# Minibinder design against a bacterial putative restriction endonuclease domain-containing protein

Target sequence: MSTVAEARQVWTEAELQALPEDGFMHEVVNGELVMSPKNDPFHGDICTQLTSALLASARKQRLGAVWDSSTGFWMKNRNCRAPGISFISKERLQAAGFKRSTRRFFPGAPDLAVEILSPNNTRREIDERLKDFFESGAKLAWIIDPSAQRVEICHSLTQRKLVGSGGFLEGEDLLPGFRFPIADLFKEWEWE

Starting binder sequence: MIDSDELFQIFYEKVFGNKEISKEFQKFFNKQAKKVRKNSKSLKEFKEKYLKLYEKFLKKIEK

This is the structural model for those sequences.
């Protein structure tokens, strides 16, 4: 019995890599190309702060790779997701045969997926992303809500905990010793 | 013909600034992009026709 023909995706990795530079962000969800506008500077600042801190921790301890939102990940259901920030352990990179020179999307979800909410995201869309991540090998996810100034820390689709700005993002077993004050994500710039 | 930078600025304002229009865009684009992909004979032809879909959609929603 062939079920592949009915589930056949429209978008391949080669086709995704051939997309012209059109200024939008692209993912594949249920066989469809999903396009979104670029994010605002507030979103970008949060991404940069947290990426920098995660990268520093991962490199200091030689734990794995930290990638930005331009990186594609193939889910088990053949969706292609590009989380805002990702951490992939060196063990998973090695098992997948990934080197610094590798020029393909990563097979599976990152070990840590970080999403920063924008005004356009719905709760349903976020839940669908989390489902993809945890079904495809993610161990931890952070959903950062700038408007509510809090984070949802997720260990599965059903194991989720809201943590306010007085708390911390912690790397747990993935990034031992990593601890980032949630309030720092939302602080105004200090130039003086 | 609008240059590409100006086109995308108008698109950001008119389409992604309106949730219902943005949903219409996603449906339109996926249908047309699949058609363009299937019918294009080269990567160059695909890229050119793909980019024109933005203009085509803006014309579709004009009064």
């Amino acid at each position: 019995m062939s079920t592949v023909a009915e589930a056949r995706q429209v978008w391949t990795e080669a086709e995704l890599q051939a997309l012209p530079e059109d200024g939008f962000m692209h993912e594949v969800v249920n066989g469809e190309l999903v396009m979104s506008p670029k994010n605002d500077p507030f979103h970008g600042d949060i991404c940069t702060q947290l990426t920098s801190a995660l990268l520093a921790s991962a490199r200091k301890q030689r734990l794995g790779a930290v990638w930005d939102s331009s990186t594609g990940f193939w889910m088990k259901n053949r969706n292609c997701r590009a989380p805002g920030i990702s951490f992939i352990s060196k063990e998973r990179l090695q098992a997948a045969g990934f080197k610094r020179s590798t020029r393909r999307f990563f097979p599976g979800a990152p070990d840590l997926a970080v999403e920063i909410l924008s005004p356009n995201n719905t709760r349903r869309e976020i839940d669908e992303r989390l489902k993809d991540f945890f079904e495809s090998g993610a161990k931890l996810a952070w959903i950062i809500d700038p408007s509510a100034q809090r984070v949802e820390i997720c260990h599965s689709l059903t194991q989720r905990k809201l943590v306010g700005s007085g708390g911390f993002l912690e790397g747990e077993d993935l990034l031992p010793g990593f601890r980032f004050p949630i309030a720092d994500l939302f602080k105004e710039w200090e130039w003086e | 013909m609008i240059d590409s930078d100006e086109l995308f600025q108008i698109f950001y304002e008119k389409v992604f600034g309106n949730k219902e229009i943005s949903k219409e865009f996603q449906k339109f684009f996926n249908k047309q992009a699949k058609k363009v992909r299937k019918n294009s004979k080269s990567l160059k032809e695909f890229k050119e026709k793909y980019l024109k879909l933005y203009e085509k959609f803006l014309k579709k929603i004009e009064k």

Every structure and binding outcome described here was computed, not measured.

Trial 1. Mutating the binder from N to K at position 30 (helix 2) and Y to V at position 50 (helix 3) was predicted to compromise binding. Neither this variant nor the starting design had a reliable placement on the target, so contacts could not explain the loss. The starting design was kept.

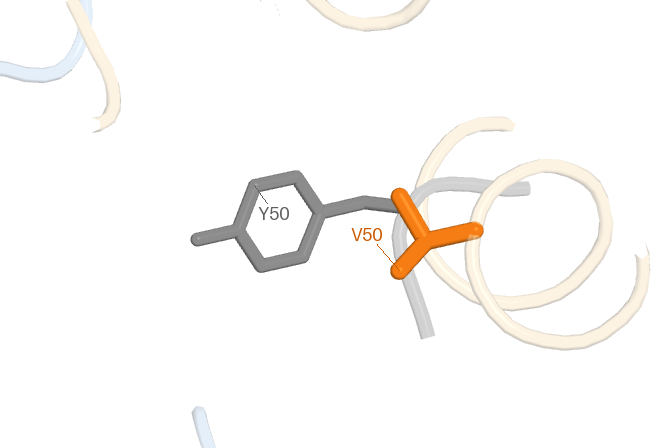
Y to V at position 50, with the old binder laid onto the new pose and no target residue near enough to draw; close-ups show old side chains in gray, new ones in orange and target residues in blue. These views use one predicted model apiece and draw its polar contacts as dashes; the text goes by what most predictions agree on, which may be fewer bonds.

Trial 2. The predicted effect of F to I at position 11, Y to H at 12, Q to W at 26 and N to K at 30 was detrimental. These changes to helices 1 and 2 still left the binder without a settled pose, and they were dropped.

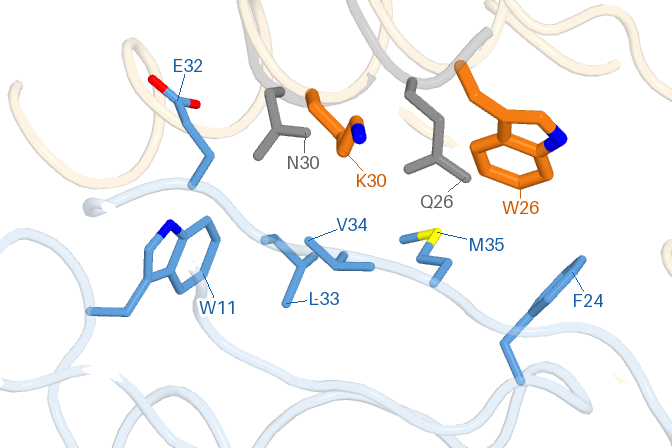
N to K at position 30 and Q to W at 26, with target W11, F24 and E32 to M35.

Trial 3. S to V at position 22 and Y to H at 50 improved modelled binding, and both were kept. A credible pose emerged, with binder V22 against target F24 and binder H50 against target L19. Valine plausibly suited the aromatic ring better than polar serine, though neither mutation was tested alone.

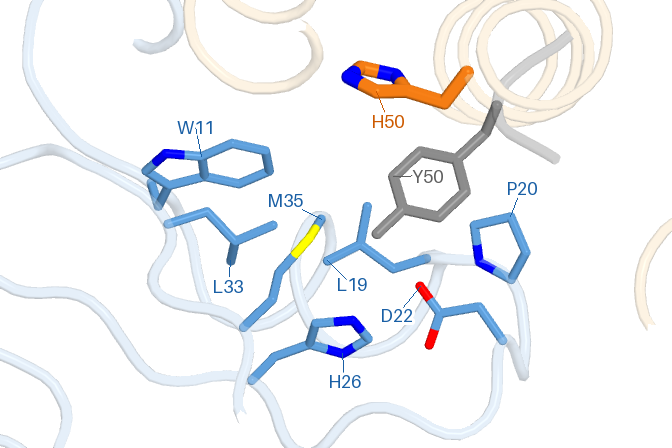
Y to H at position 50, with target L19, P20, D22, H26 and M35.

Trial 4. Introduced into the best design so far, Q to A at position 26 and A to R at 33 produced a predicted loss in binding and were discarded. In helix 2, Q26 had hydrogen-bonded to the backbone of target M35, and A33 had rested on target W11. The pose became uncertain, perhaps because alanine could not supply that bond or arginine crowded the tryptophan.

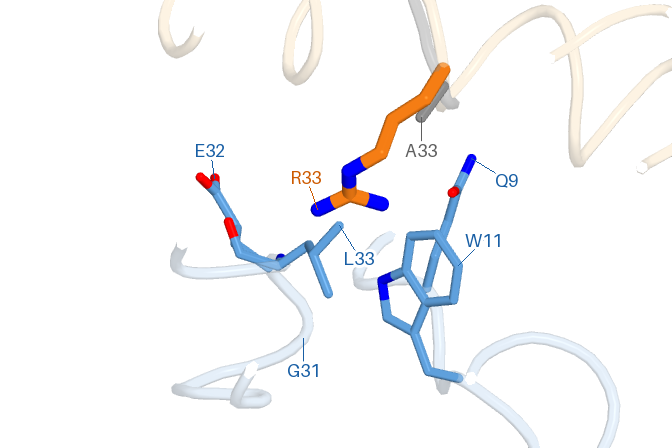
A to R at position 33, with target Q9, W11, E32 and L33.

Trial 5. Per the predictions, F to P at position 16 and F to V at 25 compromised binding severely, and neither was kept. Binder F16 had lain against target G23, F24, P37 and K38, and binder F25 against target F24 and M35. Losing both rings, or distorting the end of helix 1 with proline, may explain why no dependable pose remained.

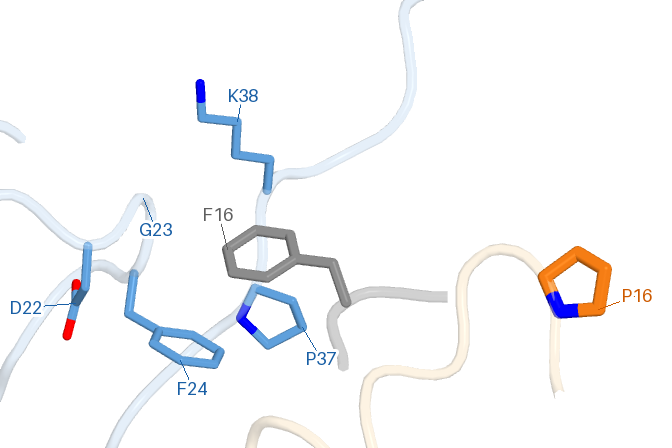
F to P at position 16, with the variant laid onto the earlier pose beside target G23, F24, P37 and K38.

Trial 6. The computed effect of R to H at position 37 and L to V at 43 was unfavorable, so both were dropped. Binder R37 had covered target W11 and formed a salt bridge with target E15, while binder L43 had touched target A14 and E15. The variant had no trustworthy pose. Both replacements were shorter, and mostly uncharged histidine was probably a poor partner for glutamate.

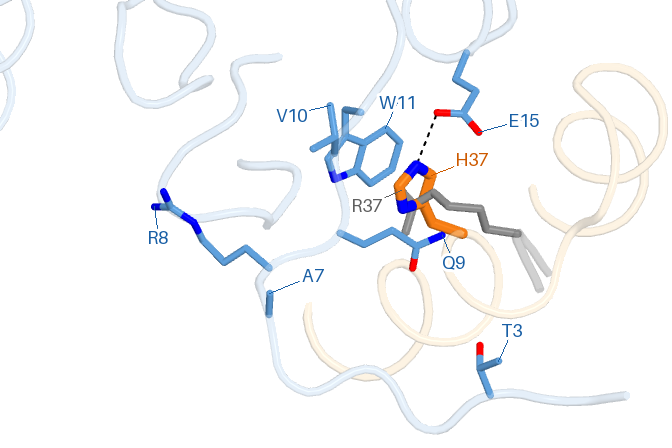
R to H at position 37, with target Q9, V10, W11 and E15.

Trial 7. K to E at position 52 and Y to H at 54, both in helix 3, left predicted binding about the same and were not adopted. Position 52 made no lasting target contact with either charge. Binder H54 preserved tyrosine's packing on target P20 and D22 and its hydrogen bond to D22, suggesting that either polar ring could serve.

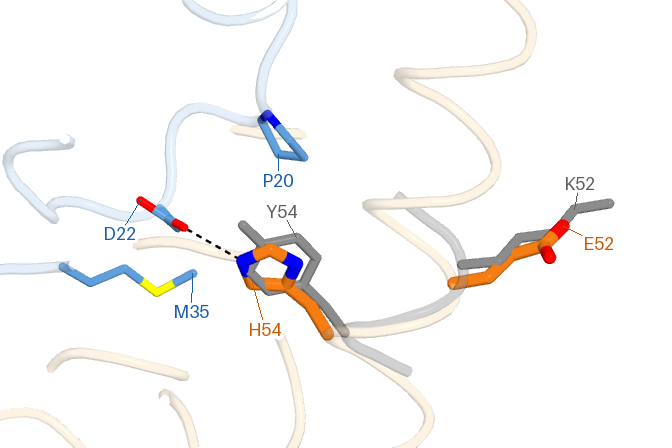
Y to H at position 54 and K to E at 52, with target P20, D22 and M35.

Trial 8. In helix 1, F to W at position 8 and F to I at 11 produced no net change in modelled binding and were set aside. Binder F8 had sat on target P20 and D22, whereas the bulkier W8 only grazed target E21 to G23. Position 11 traded target F24 for D22. New contacts elsewhere, including binder L7 on target P20, may have offset the losses.

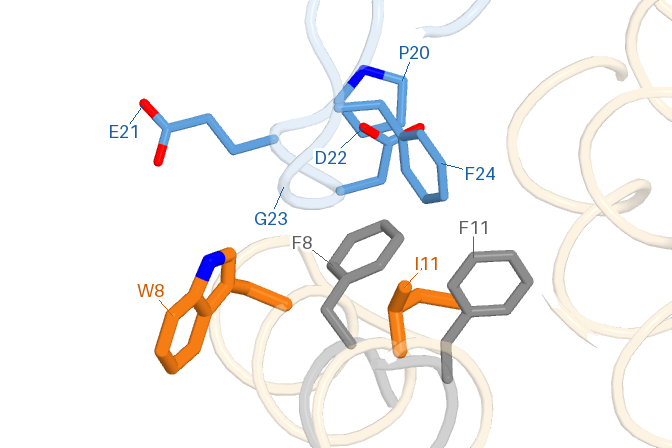
F to W at position 8 and F to I at 11, with target P20 to F24.

Trial 9. Per the predictions, Y to Q at position 12 and K to R at 47 boosted binding, and both were carried forward. Binder Y12 had made no persistent contact, but Q12 hydrogen-bonded to the backbone of target D22. Binder K47 had only brushed target A18, whereas R47 packed against it and bonded to the backbone of target A18 and L19. Both new side chains carried hydrogen-bond donors suited to exposed backbone carbonyls, a likely source of the gain.

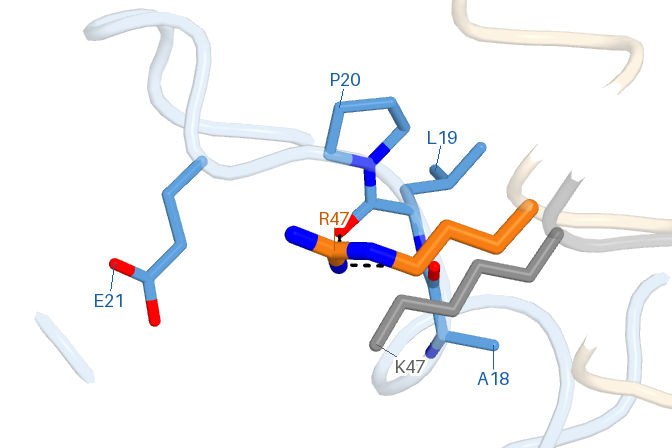
K to R at position 47, with target A18 to E21.

Trial 10. The predicted effect of F to G at position 16 and K to E at 38 was favorable, and both were retained. Glycine gave up most of the ring's packing on target G23, F24 and P37, while binder Q12 gained contact with target F24. Position 38 stayed off the interface. The contacts did not explain the gain, but the ring at 16 was evidently dispensable.

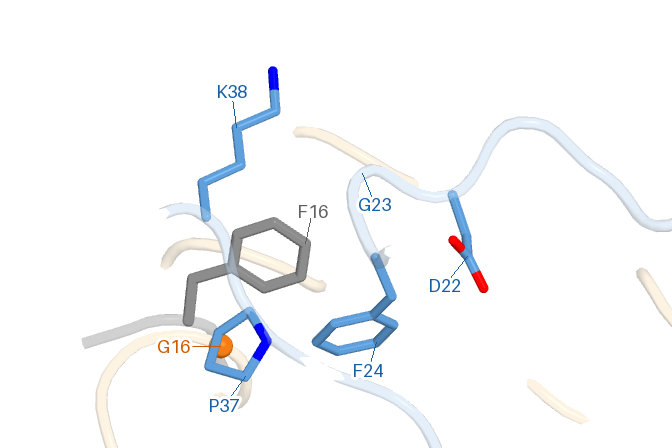
F to G at position 16, with target G23, F24, P37 and K38.

Trial 11. Q to L at position 12 and R to L at 47 greatly worsened modelled binding and were rejected. Binder L12 still touched target D22 and G23, and binder L47 touched target A18, but the backbone hydrogen bonds from both positions were gone. Nonpolar packing apparently could not replace them.

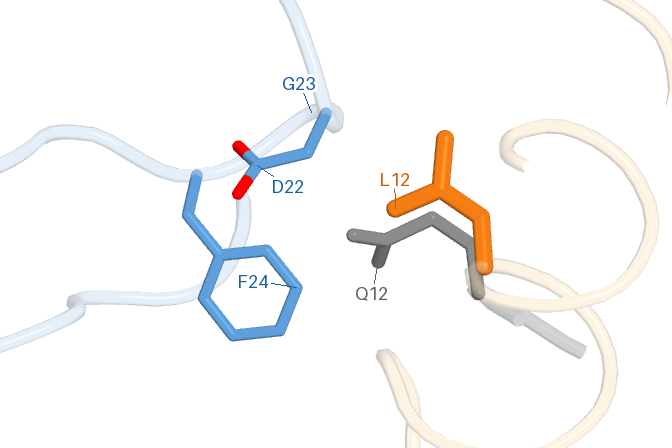
Q to L at position 12, with target D22, G23 and F24.

Trial 12. Introduced into the best design so far, A to M at position 33 and Y to F at 54 made little difference to predicted binding and were not kept. Binder M33 lost alanine's contact with target W11. Binder F54 lay against target D22 and F24 but lacked the hydroxyl that had bonded to D22. Binder H50 took up a hydrogen bond to that aspartate, possibly compensating.

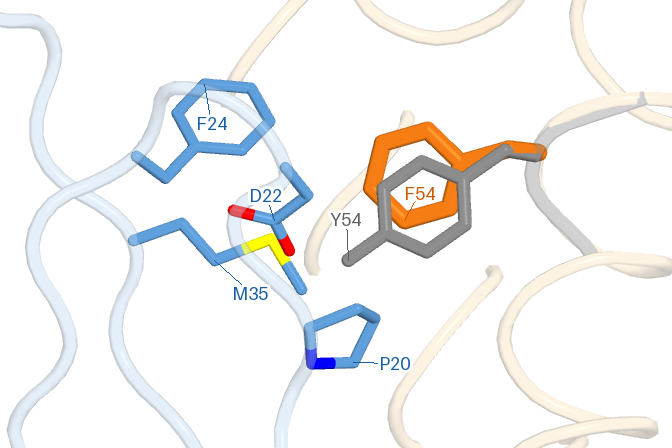
Y to F at position 54, with target P20, D22 and F24.

Trial 13. Per the predictions, F to Q at position 11 and A to N at 33 compromised binding heavily, and both were dropped. The new residues still touched target F24 and W11 respectively, but binder F8 lost its hold on target P20 to D22. Polar amides may have been poor partners for those aromatic rings, since nonpolar replacements at both positions had been tolerated.

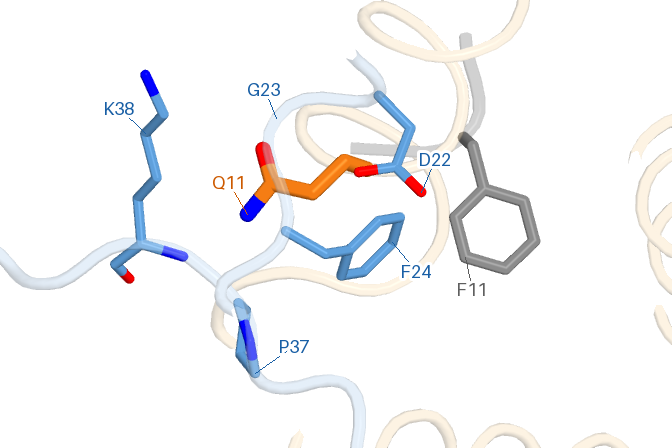
F to Q at position 11, with the old binder laid onto the new pose beside target D22, G23 and F24.

Trial 14. The computed effect of Q to N at position 26, H to Y at 50, L to I at 51 and Y to H at 54 was favorable, and all were kept. Binder H50 had touched target L19 and P20. The restored tyrosine also reached target M35, packed on D22, and hydrogen-bonded to target D22 and H26. Binder N26 kept the bond to the target M35 backbone, I51 stayed on target P20, and H54 still bonded to target D22. Position 50 gained the most contacts, although its contribution was not isolated.

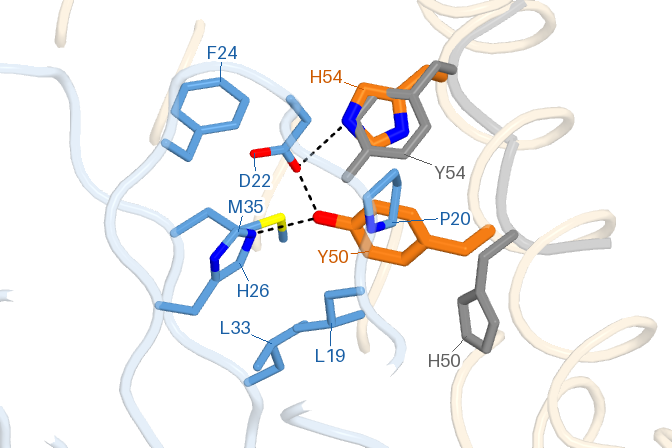
H to Y at position 50 and Y to H at 54, with target L19, P20, D22, H26 and M35.

Trial 15. N to W at position 26 and Y to L at 50 sharply worsened predicted binding and were discarded. Binder W26 lay on target V34 and M35 without the backbone hydrogen bond. Binder L50 retained only target P20, losing the bonds to target D22 and H26. Both sites seemed to need more than hydrophobic bulk.

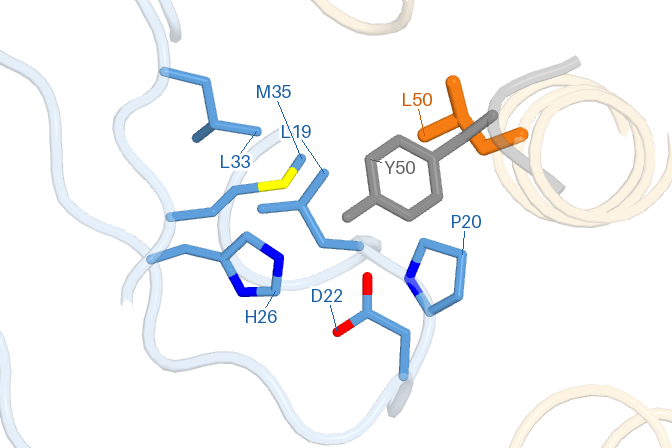
Y to L at position 50, with target L19, P20, D22, H26 and M35.

Trial 16. Introduced into the best design so far, R to L at position 47 and Y to F at 50 produced a loss in modelled binding and were not adopted. Binder L47 touched target A18 and L19 but could not bond to their backbone. Binder F50 packed on target L19, P20 and L33 but had no hydroxyl for target D22 and H26. The missing hydrogen bonds were the likely cost, though either mutation could have been responsible.

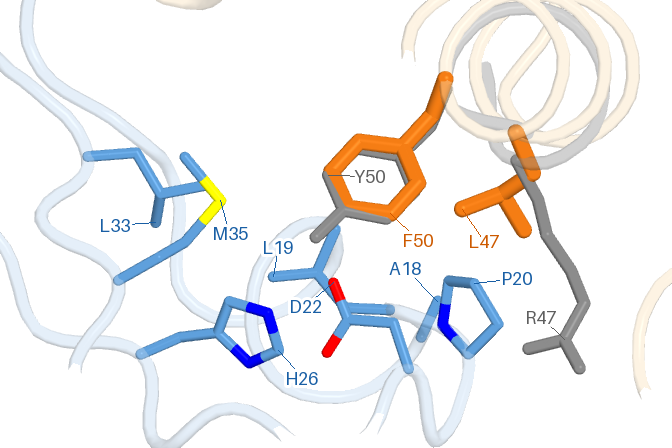
Y to F at position 50 and R to L at 47, with target A18, L19, P20, D22 and H26.

Trial 17. Per the predictions, K to E at position 19 and I to L at 21 boosted binding, and both were kept. At the start of helix 2, binder K19 had merely touched target N120, whereas E19 also hydrogen-bonded to it. Position 21 had no stable target contact before or after. A carboxylate accepting a bond from asparagine was the simplest explanation.

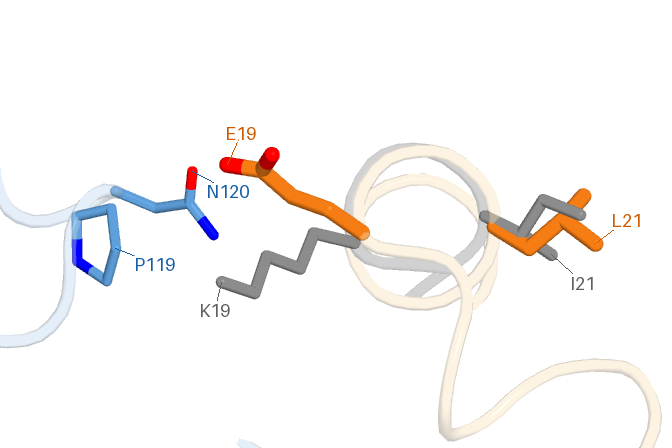
K to E at position 19 and I to L at 21, with target P119 and N120.

The design from trial 17 was the best overall, with a confidently modelled interface and far better predicted binding than the start.

Final binder sequence: MIDSDELFQIFQEKVGGNEELVKEFNKFFNKQAKKVRENSKSLKEFREKYIKLHEKFLKKIEK

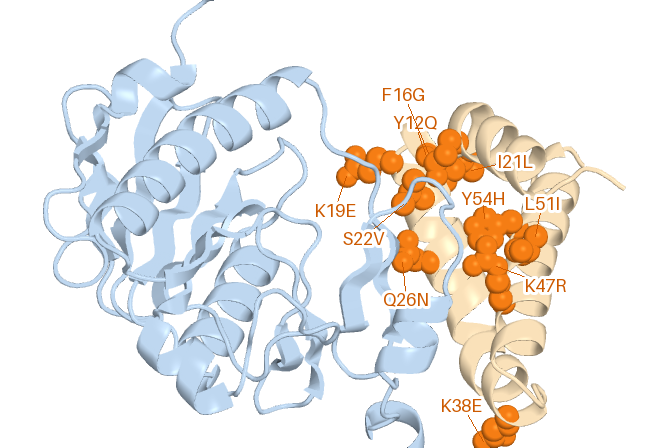
The final complex, with the target in pale blue, the binder in pale orange and side chains that differ from the start as orange spheres.

For this target, the predictions favored nonpolar packing combined with well-placed hydrogen bonds. Binder F11, V22 and F25 covered target F24, binder F29 and F46 met target W11, and binder F8 and I51 lay on target P20. Binder Q12, N26, N30 and R47 bonded to the target backbone at D22, M35, L33 and A18 respectively. The favored design also had tyrosine at 50 to link target D22 and H26, arginine at 37 to pair with target E15, and glutamate at 19 for target N120.

Binder positions 52 and 54 tolerated the changes tried, and 16 needed no large side chain. Although mutations were always tested in combination, the predictions argued against replacing the hydrogen-bonding residues at 12, 26, 47 and 50 with hydrophobic ones, putting polar side chains at 11 and 33, shortening 25, 37 and 43, or placing proline at 16.